Side-chain replacements in an antibody Fv against a MerR-type helix-turn-helix protein

The starting design was an antibody Fv modelled against a bacterial HTH merR-type domain-containing protein, with its heavy chain (HC) and light chain (LC) resting on separate patches. All the structures and binding outcomes here are computational predictions, not measured results.

Target sequence: MAYNPNKELKLYYSIGEVAKMFDVNESLLRYWEKEFPFISPKKAGGNIRQYRKEDIENIRLVYHLVKEKGMTLQGARQKLKMNRETTVRTTEILDRLKLIREELVSMRKELDYLT

Starting design: VH: EVQLQQSGPELVQPGASVKISCKTSGYDFTYFRMHWVKQSHGKSLEWIGGIIPVFDTTSYKQSFKDKATLTVDKSSSTAYMELNSLTSEDSAVYYCATGPHAYWGQGTLVTVSA VL: DILLTQSPAILSVSPGERVSFSCRASQSVFGVLHWFQQRINGSPRLLIEYTSNLASGIPSRFSGSGSGTDFTLTINSVESEDIADYYCQQSMAFPITFGSGTKLEIK

This is the structural model for those sequences.
């Protein structure tokens, strides 16, 4: 069985590879990058886009909202903006709750020691 | 200066077709969605559909999918809407409008004679 | 389809009065709600985009507010040039939809 190096997980993907993943035109991806600033792949010295896993996940979200949910670009932008703000606040709350839990566990251990 | 200049009024017979033009200037025609809107006399505005010129990608309100056809000519920065199988219920003013800047054409009156 | 319900159908006020236009969406539009003015024999004119953002060249007496499904256009001191029909529009999702409009009259 011949080894196929294109099956390996990559750190970066080309715009052609990403377009093929979603069955869309490369020009549509460039259009979405302008309309959705959080999709910001690095450009190598010759303006060659390099998409990371995070970029691909963001493109998948836009694809879902626009192609599957029937949102306009305006609508998808606003929904993603609100979702990112909610996610950041949720993460901050979860981090604070984790810290409180660790403090409570520590206090319970101290109480067990005294008894 | 952004300008959207529509073709003049149309008087047509039932069953005919009409093609309305919307010539644009002053912005990047290929990038922004062009919308088409119907306004019947004394009634509200009704979105027909839109087209992104760079892709020829169209979206239509379901009730207009078999009535309207949206096209563009990128070389002349002109959008078109063709209405087919006209009836008296198609008599209205039709507008073209750009999405991001909300610039509107002057409207095209279509009158379908009984 | 997202239905926009505007009320009332007609507002009749004196010059200098404060007036408010109501638009209710059948589901949340995430603030992707715009207001247009249409004078007699004129094309629609953008007043407010994204709930509260005043469009270029629009007088500051116009303002917009709301969230979720309930939106308001306000003119804080009505002038005679404000006689027009006013429409809300959502562009959250296809098909793009408009409200039925509110006519502003001056007594």

Numbering runs sequentially along each chain, without an antibody scheme. HC Y31 in CDR-H1 and HC I52 and F55 in CDR-H2 lay against a target helix carrying S27, L28, Y31, K34 and E35. Note that both the HC and the target have a Y31. LC CDR-L3 ran along the target's G70 to T72 loop, making backbone hydrogen bonds, while LC F30, V32 and Y50 met the following helix around target Q74, Q78 and M82.

The first variant was LC A93M, in CDR-L3, where the alanine only grazed target G70, M71 and T72. Taken on its own, it appeared to favor binding in the model. The methionine settled against target G70 and M71, probably because a long, flexible, nonpolar side chain could cover loop surface beyond a methyl group's reach. This became the best design so far, and LC M93 was carried forward.

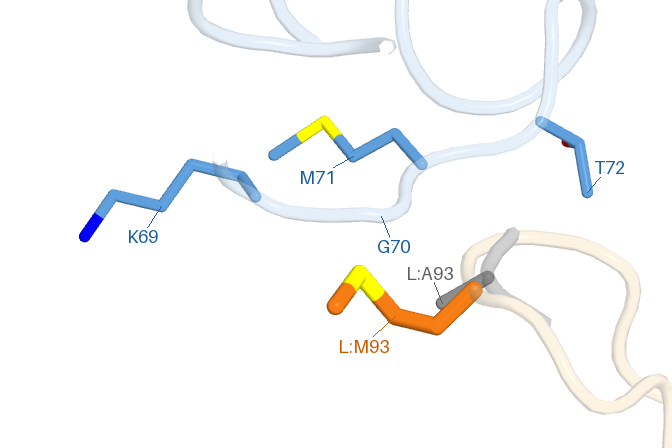
LC A93M beside target K69, G70, M71 and T72, with the old side chain gray, the new one orange and target residues blue. Only one of the repeated predictions is pictured each time, with dashes for its possible hydrogen bonds; the text follows the consensus of the predictions, so the two can differ.

HC Y31N replaced a tyrosine that lay against target Y31, K34 and E35, hydrogen-bonded to E35, and bonded through its backbone to target Y31. It left the Fv a weaker predicted binder. Asparagine kept only the backbone bond, although LC I96 gained contact with target T72. A short side chain may be poorly suited to this stretch of helix.

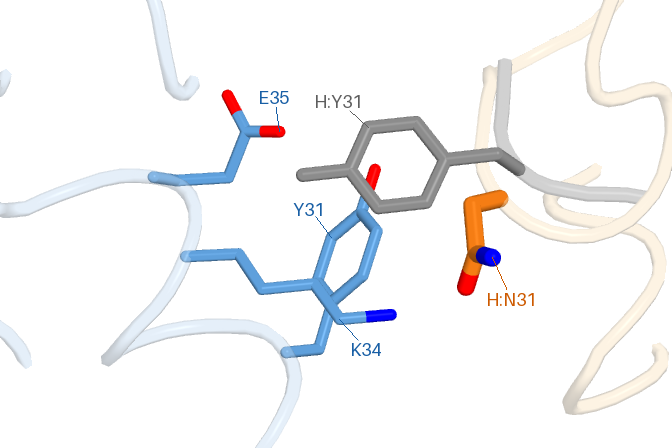
HC Y31N with target Y31, K34 and E35.

HC Y31I put a branched hydrocarbon in place of the same tyrosine. Predicted binding to the target was impaired. Isoleucine retained the backbone bond and still touched target Y31, but reached neither K34 nor E35, suggesting that nonpolar character could not make up for lost length.

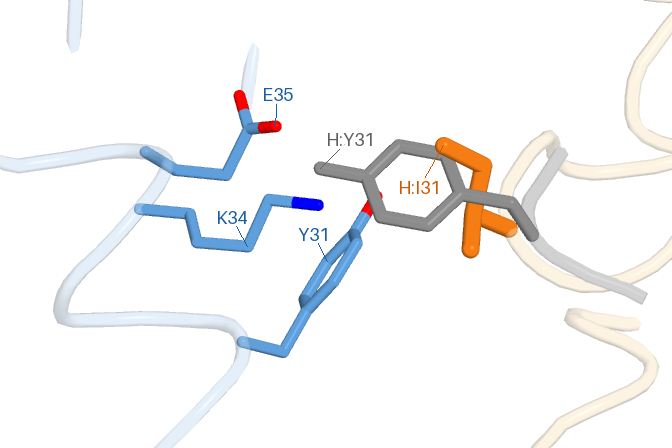
HC Y31I with target Y31, K34 and E35.

In CDR-L2, LC Y50L changed a tyrosine that rested against target Q74. The model suggested that affinity stayed about where it was. Leucine touched both target Q74 and Q78, and LC H34 picked up a hydrogen bond to Q74. The ring seemed dispensable here, but with no clear gain the tyrosine stayed.

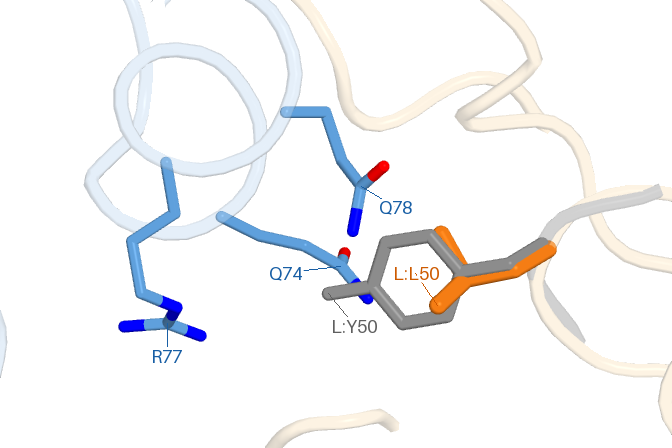
LC Y50L with target Q74, R77 and Q78.

LC F94H altered a CDR-L3 residue that lay against target M71 and T72 and made a backbone-to-backbone hydrogen bond with G70. Predicted binding was worse than that of the best design so far. Histidine kept the bond and the T72 contact but lost M71, and across the interface HC Y31 lost its hold on target E35. A smaller, more polar ring was probably a poorer partner for the methionine.

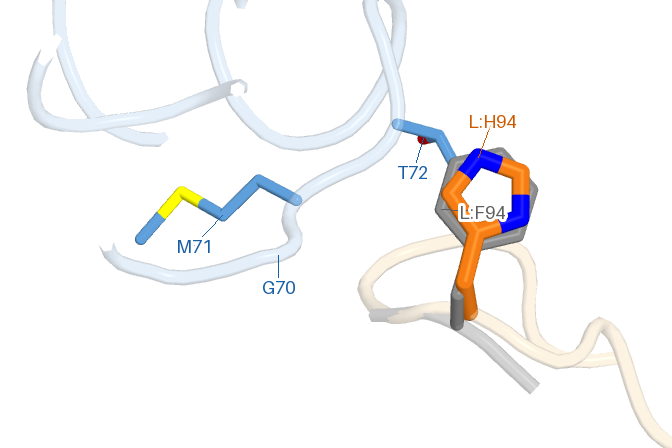
LC F94H with target G70, M71 and T72.

LC F94L exchanged the same phenylalanine, the one against target M71 and T72, for an aliphatic residue. By itself, this appeared to disfavor predicted binding strongly. As with histidine, the G70 bond and T72 contact survived, while the M71 contact and the link from HC Y31 to target E35 disappeared. A broad aromatic face may matter more here than hydrophobicity, though the contacts do not explain why leucine fared so much worse.

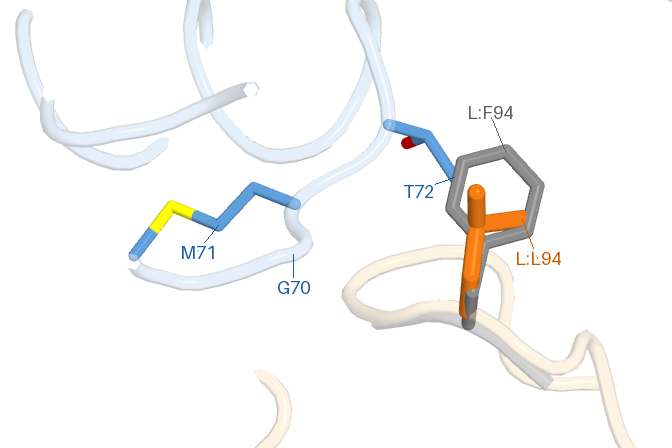
LC F94L with target G70, M71 and T72.

LC V32L lengthened a CDR-L1 side chain that touched target Q78. The resulting Fv was predicted to be a weaker binder. Leucine reached target Q74 as well as Q78, but HC Y31 lost its contacts with target K34 and E35. The extra bulk may have tilted the Fv, so that a local gain cost contacts on the other patch.

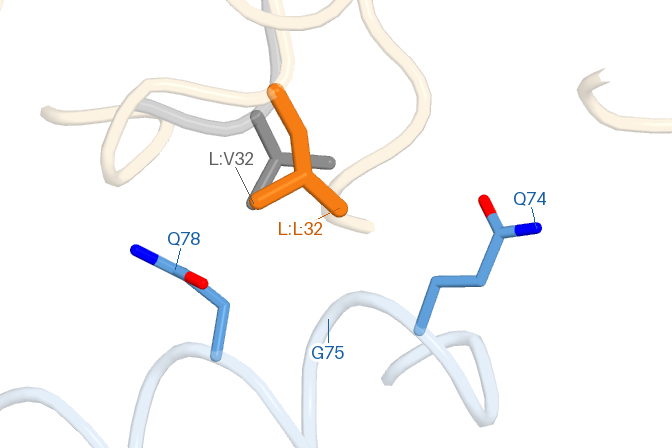
LC V32L with target Q74, G75 and Q78.

HC F55Y added a hydroxyl to the CDR-H2 ring lying against target S27, L28 and Y31. Computed binding was essentially preserved. Tyrosine touched the same residues, and neighboring HC V54 came into contact with target Y31. The hydroxyl found no hydrogen-bond partner on the target, which may be why it added nothing. It was not kept.

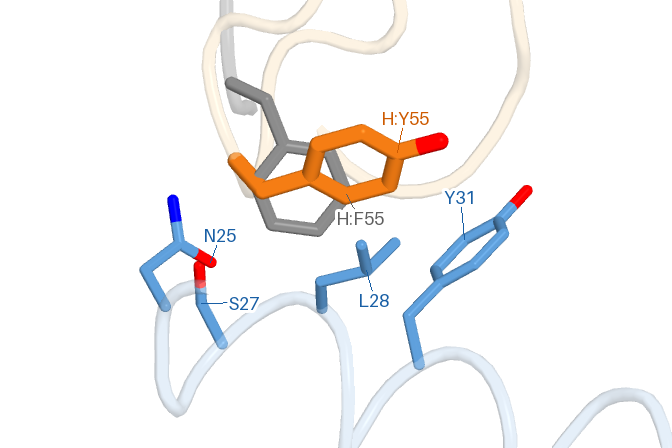
HC F55Y with target N25, S27, L28 and Y31.

LC F94W enlarged the ring that sat against target M71 and T72. According to the model, affinity remained roughly where it had been. Tryptophan kept the G70 bond and T72 contact, and traded nonpolar contact with M71 for a hydrogen bond to its backbone. This fitted the idea that the position needs a large aromatic able to engage M71. Phenylalanine was retained.

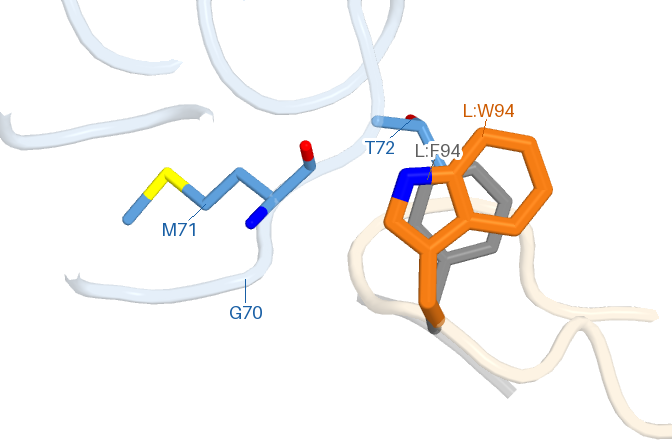
LC F94W with target G70, M71 and T72.

HC F55A removed the ring that covered target S27, L28 and Y31. Predicted binding was better than that of the best design so far. Alanine still touched target L28, and its backbone now hydrogen-bonded to target N25. HC V54 met target Y31, and the LC F30 backbone gained a bond to target Q78. Losing the bulk probably let the loop settle closer than either aromatic allowed. HC A55 joined LC M93 in the new best design so far.

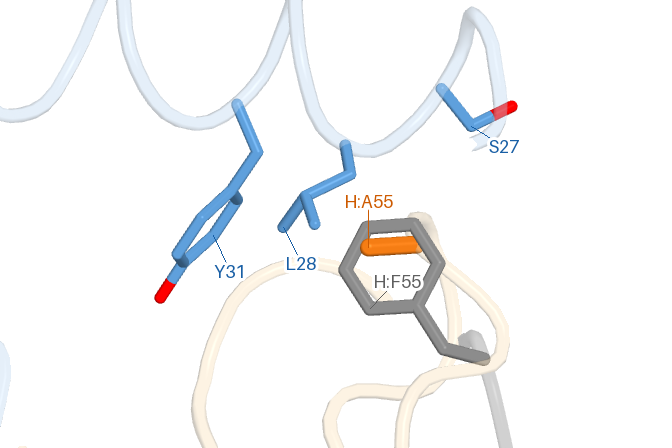
HC F55A with target S27, L28 and Y31.

HC I52V trimmed one carbon from a CDR-H2 side chain touching target Y31. This replacement appeared to disfavor binding in the prediction. Valine still touched that tyrosine, but HC Y31 lost its backbone hydrogen bond to it. The fuller isoleucine may have helped hold the target ring in position for that bond.

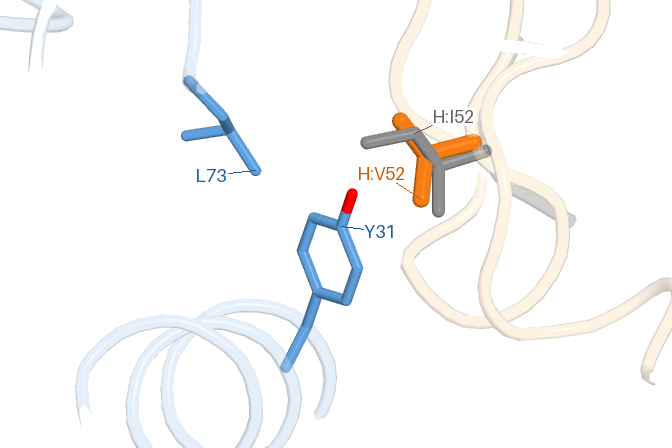
HC I52V with target Y31 and L73.

HC Y31V returned to the CDR-H1 tyrosine, which at this stage lay against target Y31 and K34 and kept its hydrogen bonds to target Y31 and E35. The change left the Fv a weaker binder by prediction. Valine only brushed target Y31 and K34 and made neither bond, and a new contact from HC A55 to target S27 evidently did not compensate. Again, a short side chain seemed inadequate.

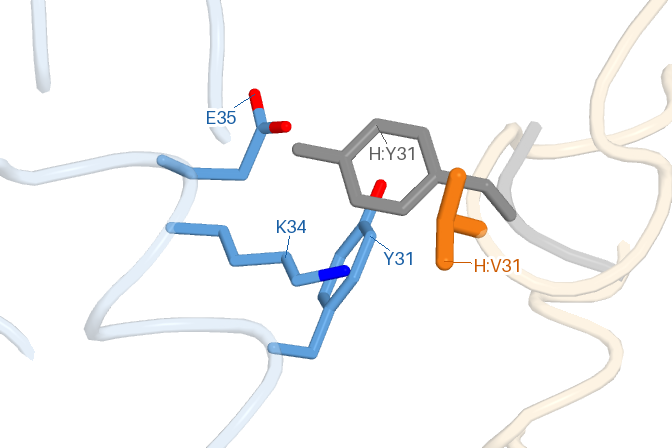
HC Y31V with target Y31, K34 and E35.

LC M92I changed a CDR-L3 methionine that touched target M71 and G75 and paired backbone to backbone with T72. Modelled binding was impaired. Isoleucine kept all of this and added a further backbone bond to target T72, while LC M93 lost contact with target G70. The contacts give no clear explanation, though branching close to the backbone may have strained the loop.

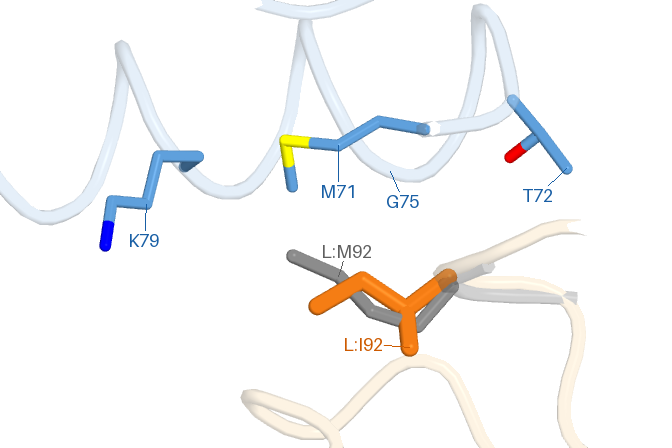
LC M92I with target M71, T72, G75 and K79.

HC D56G removed a CDR-H2 side chain with no lasting target contact. The model put affinity lower than before. Glycine made no steady contact either, and although HC A55 reached target S27, HC Y31 lost its hydrogen bonds to target Y31 and E35. The effect was presumably indirect, with glycine perhaps loosening a loop that helped seat the HC.

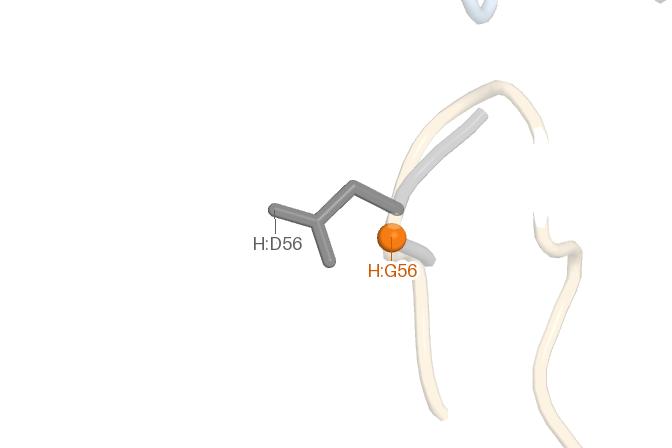
HC D56G, with no target residue close enough to be drawn.

LC M92F placed a ring where methionine met target M71, T72 and G75. Predicted binding was on par with that of the best design so far. Phenylalanine kept those contacts, reached target K79 and added a backbone bond to T72, while HC A55 touched target Y31. Against that, the bonds from LC F30 to target Q78 and LC Y50 to target Q74 were lost, as was the LC M93 contact with target G70. Gains and losses may have cancelled, and methionine stayed.

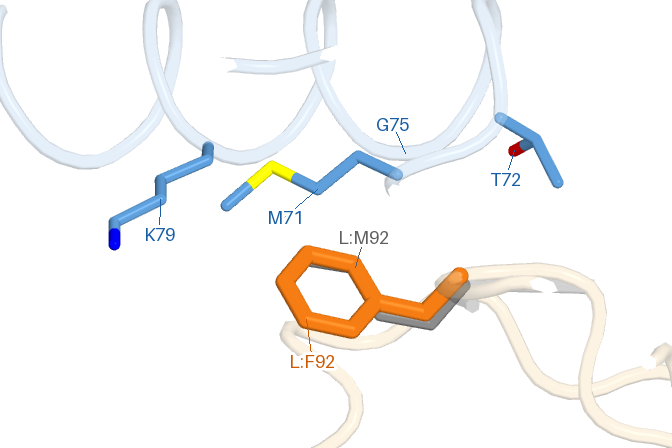
LC M92F with target M71, T72, G75 and K79.

HC Y31R put a long, positively charged side chain in place of the tyrosine spanning target Y31, K34 and E35. It appeared to be about neutral for computed binding. Arginine kept only the backbone bond to target Y31, and HC A55 gained contact with target S27. No salt bridge to target E35 was seen, so the contacts do not explain why arginine was tolerated when asparagine was not. Length or a looser attraction to the glutamate might have helped. The tyrosine remained.

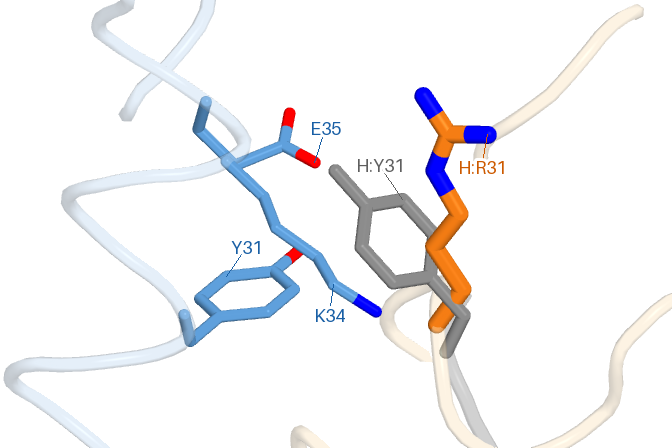
HC Y31R with target Y31, K34 and E35.

LC S91T added a methyl to a CDR-L3 serine that hydrogen-bonded to target Q74 and, through its backbone, to target T72. This left the Fv an equally good predicted binder, or close to it. Threonine kept both bonds, suggesting that either small hydroxyl residue could do the job. It was not carried forward.

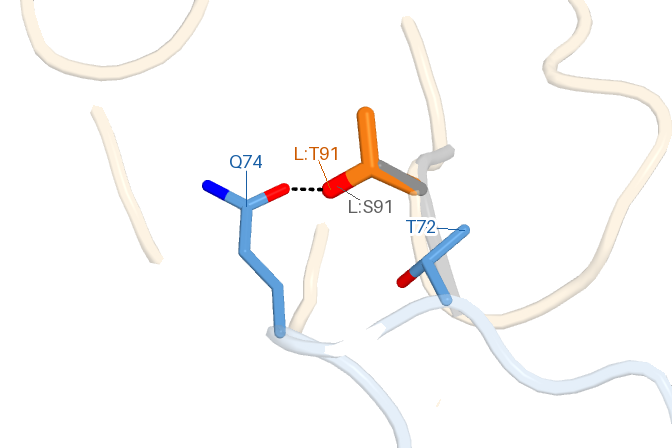
LC S91T with target T72 and Q74.

The best design overall was LC A93M + HC F55A. It was predicted to bind far better than the starting design, although the modelled interface was only moderately confident.

Final design: VH: EVQLQQSGPELVQPGASVKISCKTSGYDFTYFRMHWVKQSHGKSLEWIGGIIPVADTTSYKQSFKDKATLTVDKSSSTAYMELNSLTSEDSAVYYCATGPHAYWGQGTLVTVSA VL: DILLTQSPAILSVSPGERVSFSCRASQSVFGVLHWFQQRINGSPRLLIEYTSNLASGIPSRFSGSGSGTDFTLTINSVESEDIADYYCQQSMMFPITFGSGTKLEIK

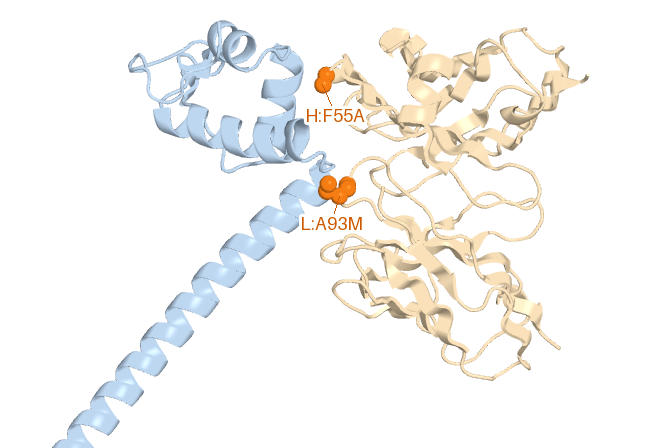
The final complex, with the target pale blue, the binder pale orange and the side chains that differ from the start as orange spheres.

Along the target's G70 to T72 loop, the predictions favored backbone pairing with CDR-L3, supported by sizeable nonpolar side chains. That meant methionine over alanine at LC 93, methionine or phenylalanine over isoleucine at LC 92, and phenylalanine or tryptophan at LC 94, where histidine and especially leucine are best avoided. On the following helix, they accepted serine or threonine at LC 91 to bond with target Q74 and tyrosine or leucine at LC 50, but preferred valine to the larger leucine at LC 32.

Around target Y31, the predictions favored a long side chain at HC 31, with tyrosine making the fullest contact and arginine tolerated, and disfavored asparagine, isoleucine and valine. They preferred isoleucine to valine at HC 52, and alanine to an aromatic at HC 55, where the backbone could then reach target N25. They also argued against glycine at HC 56, even though that position made no steady contact with the target.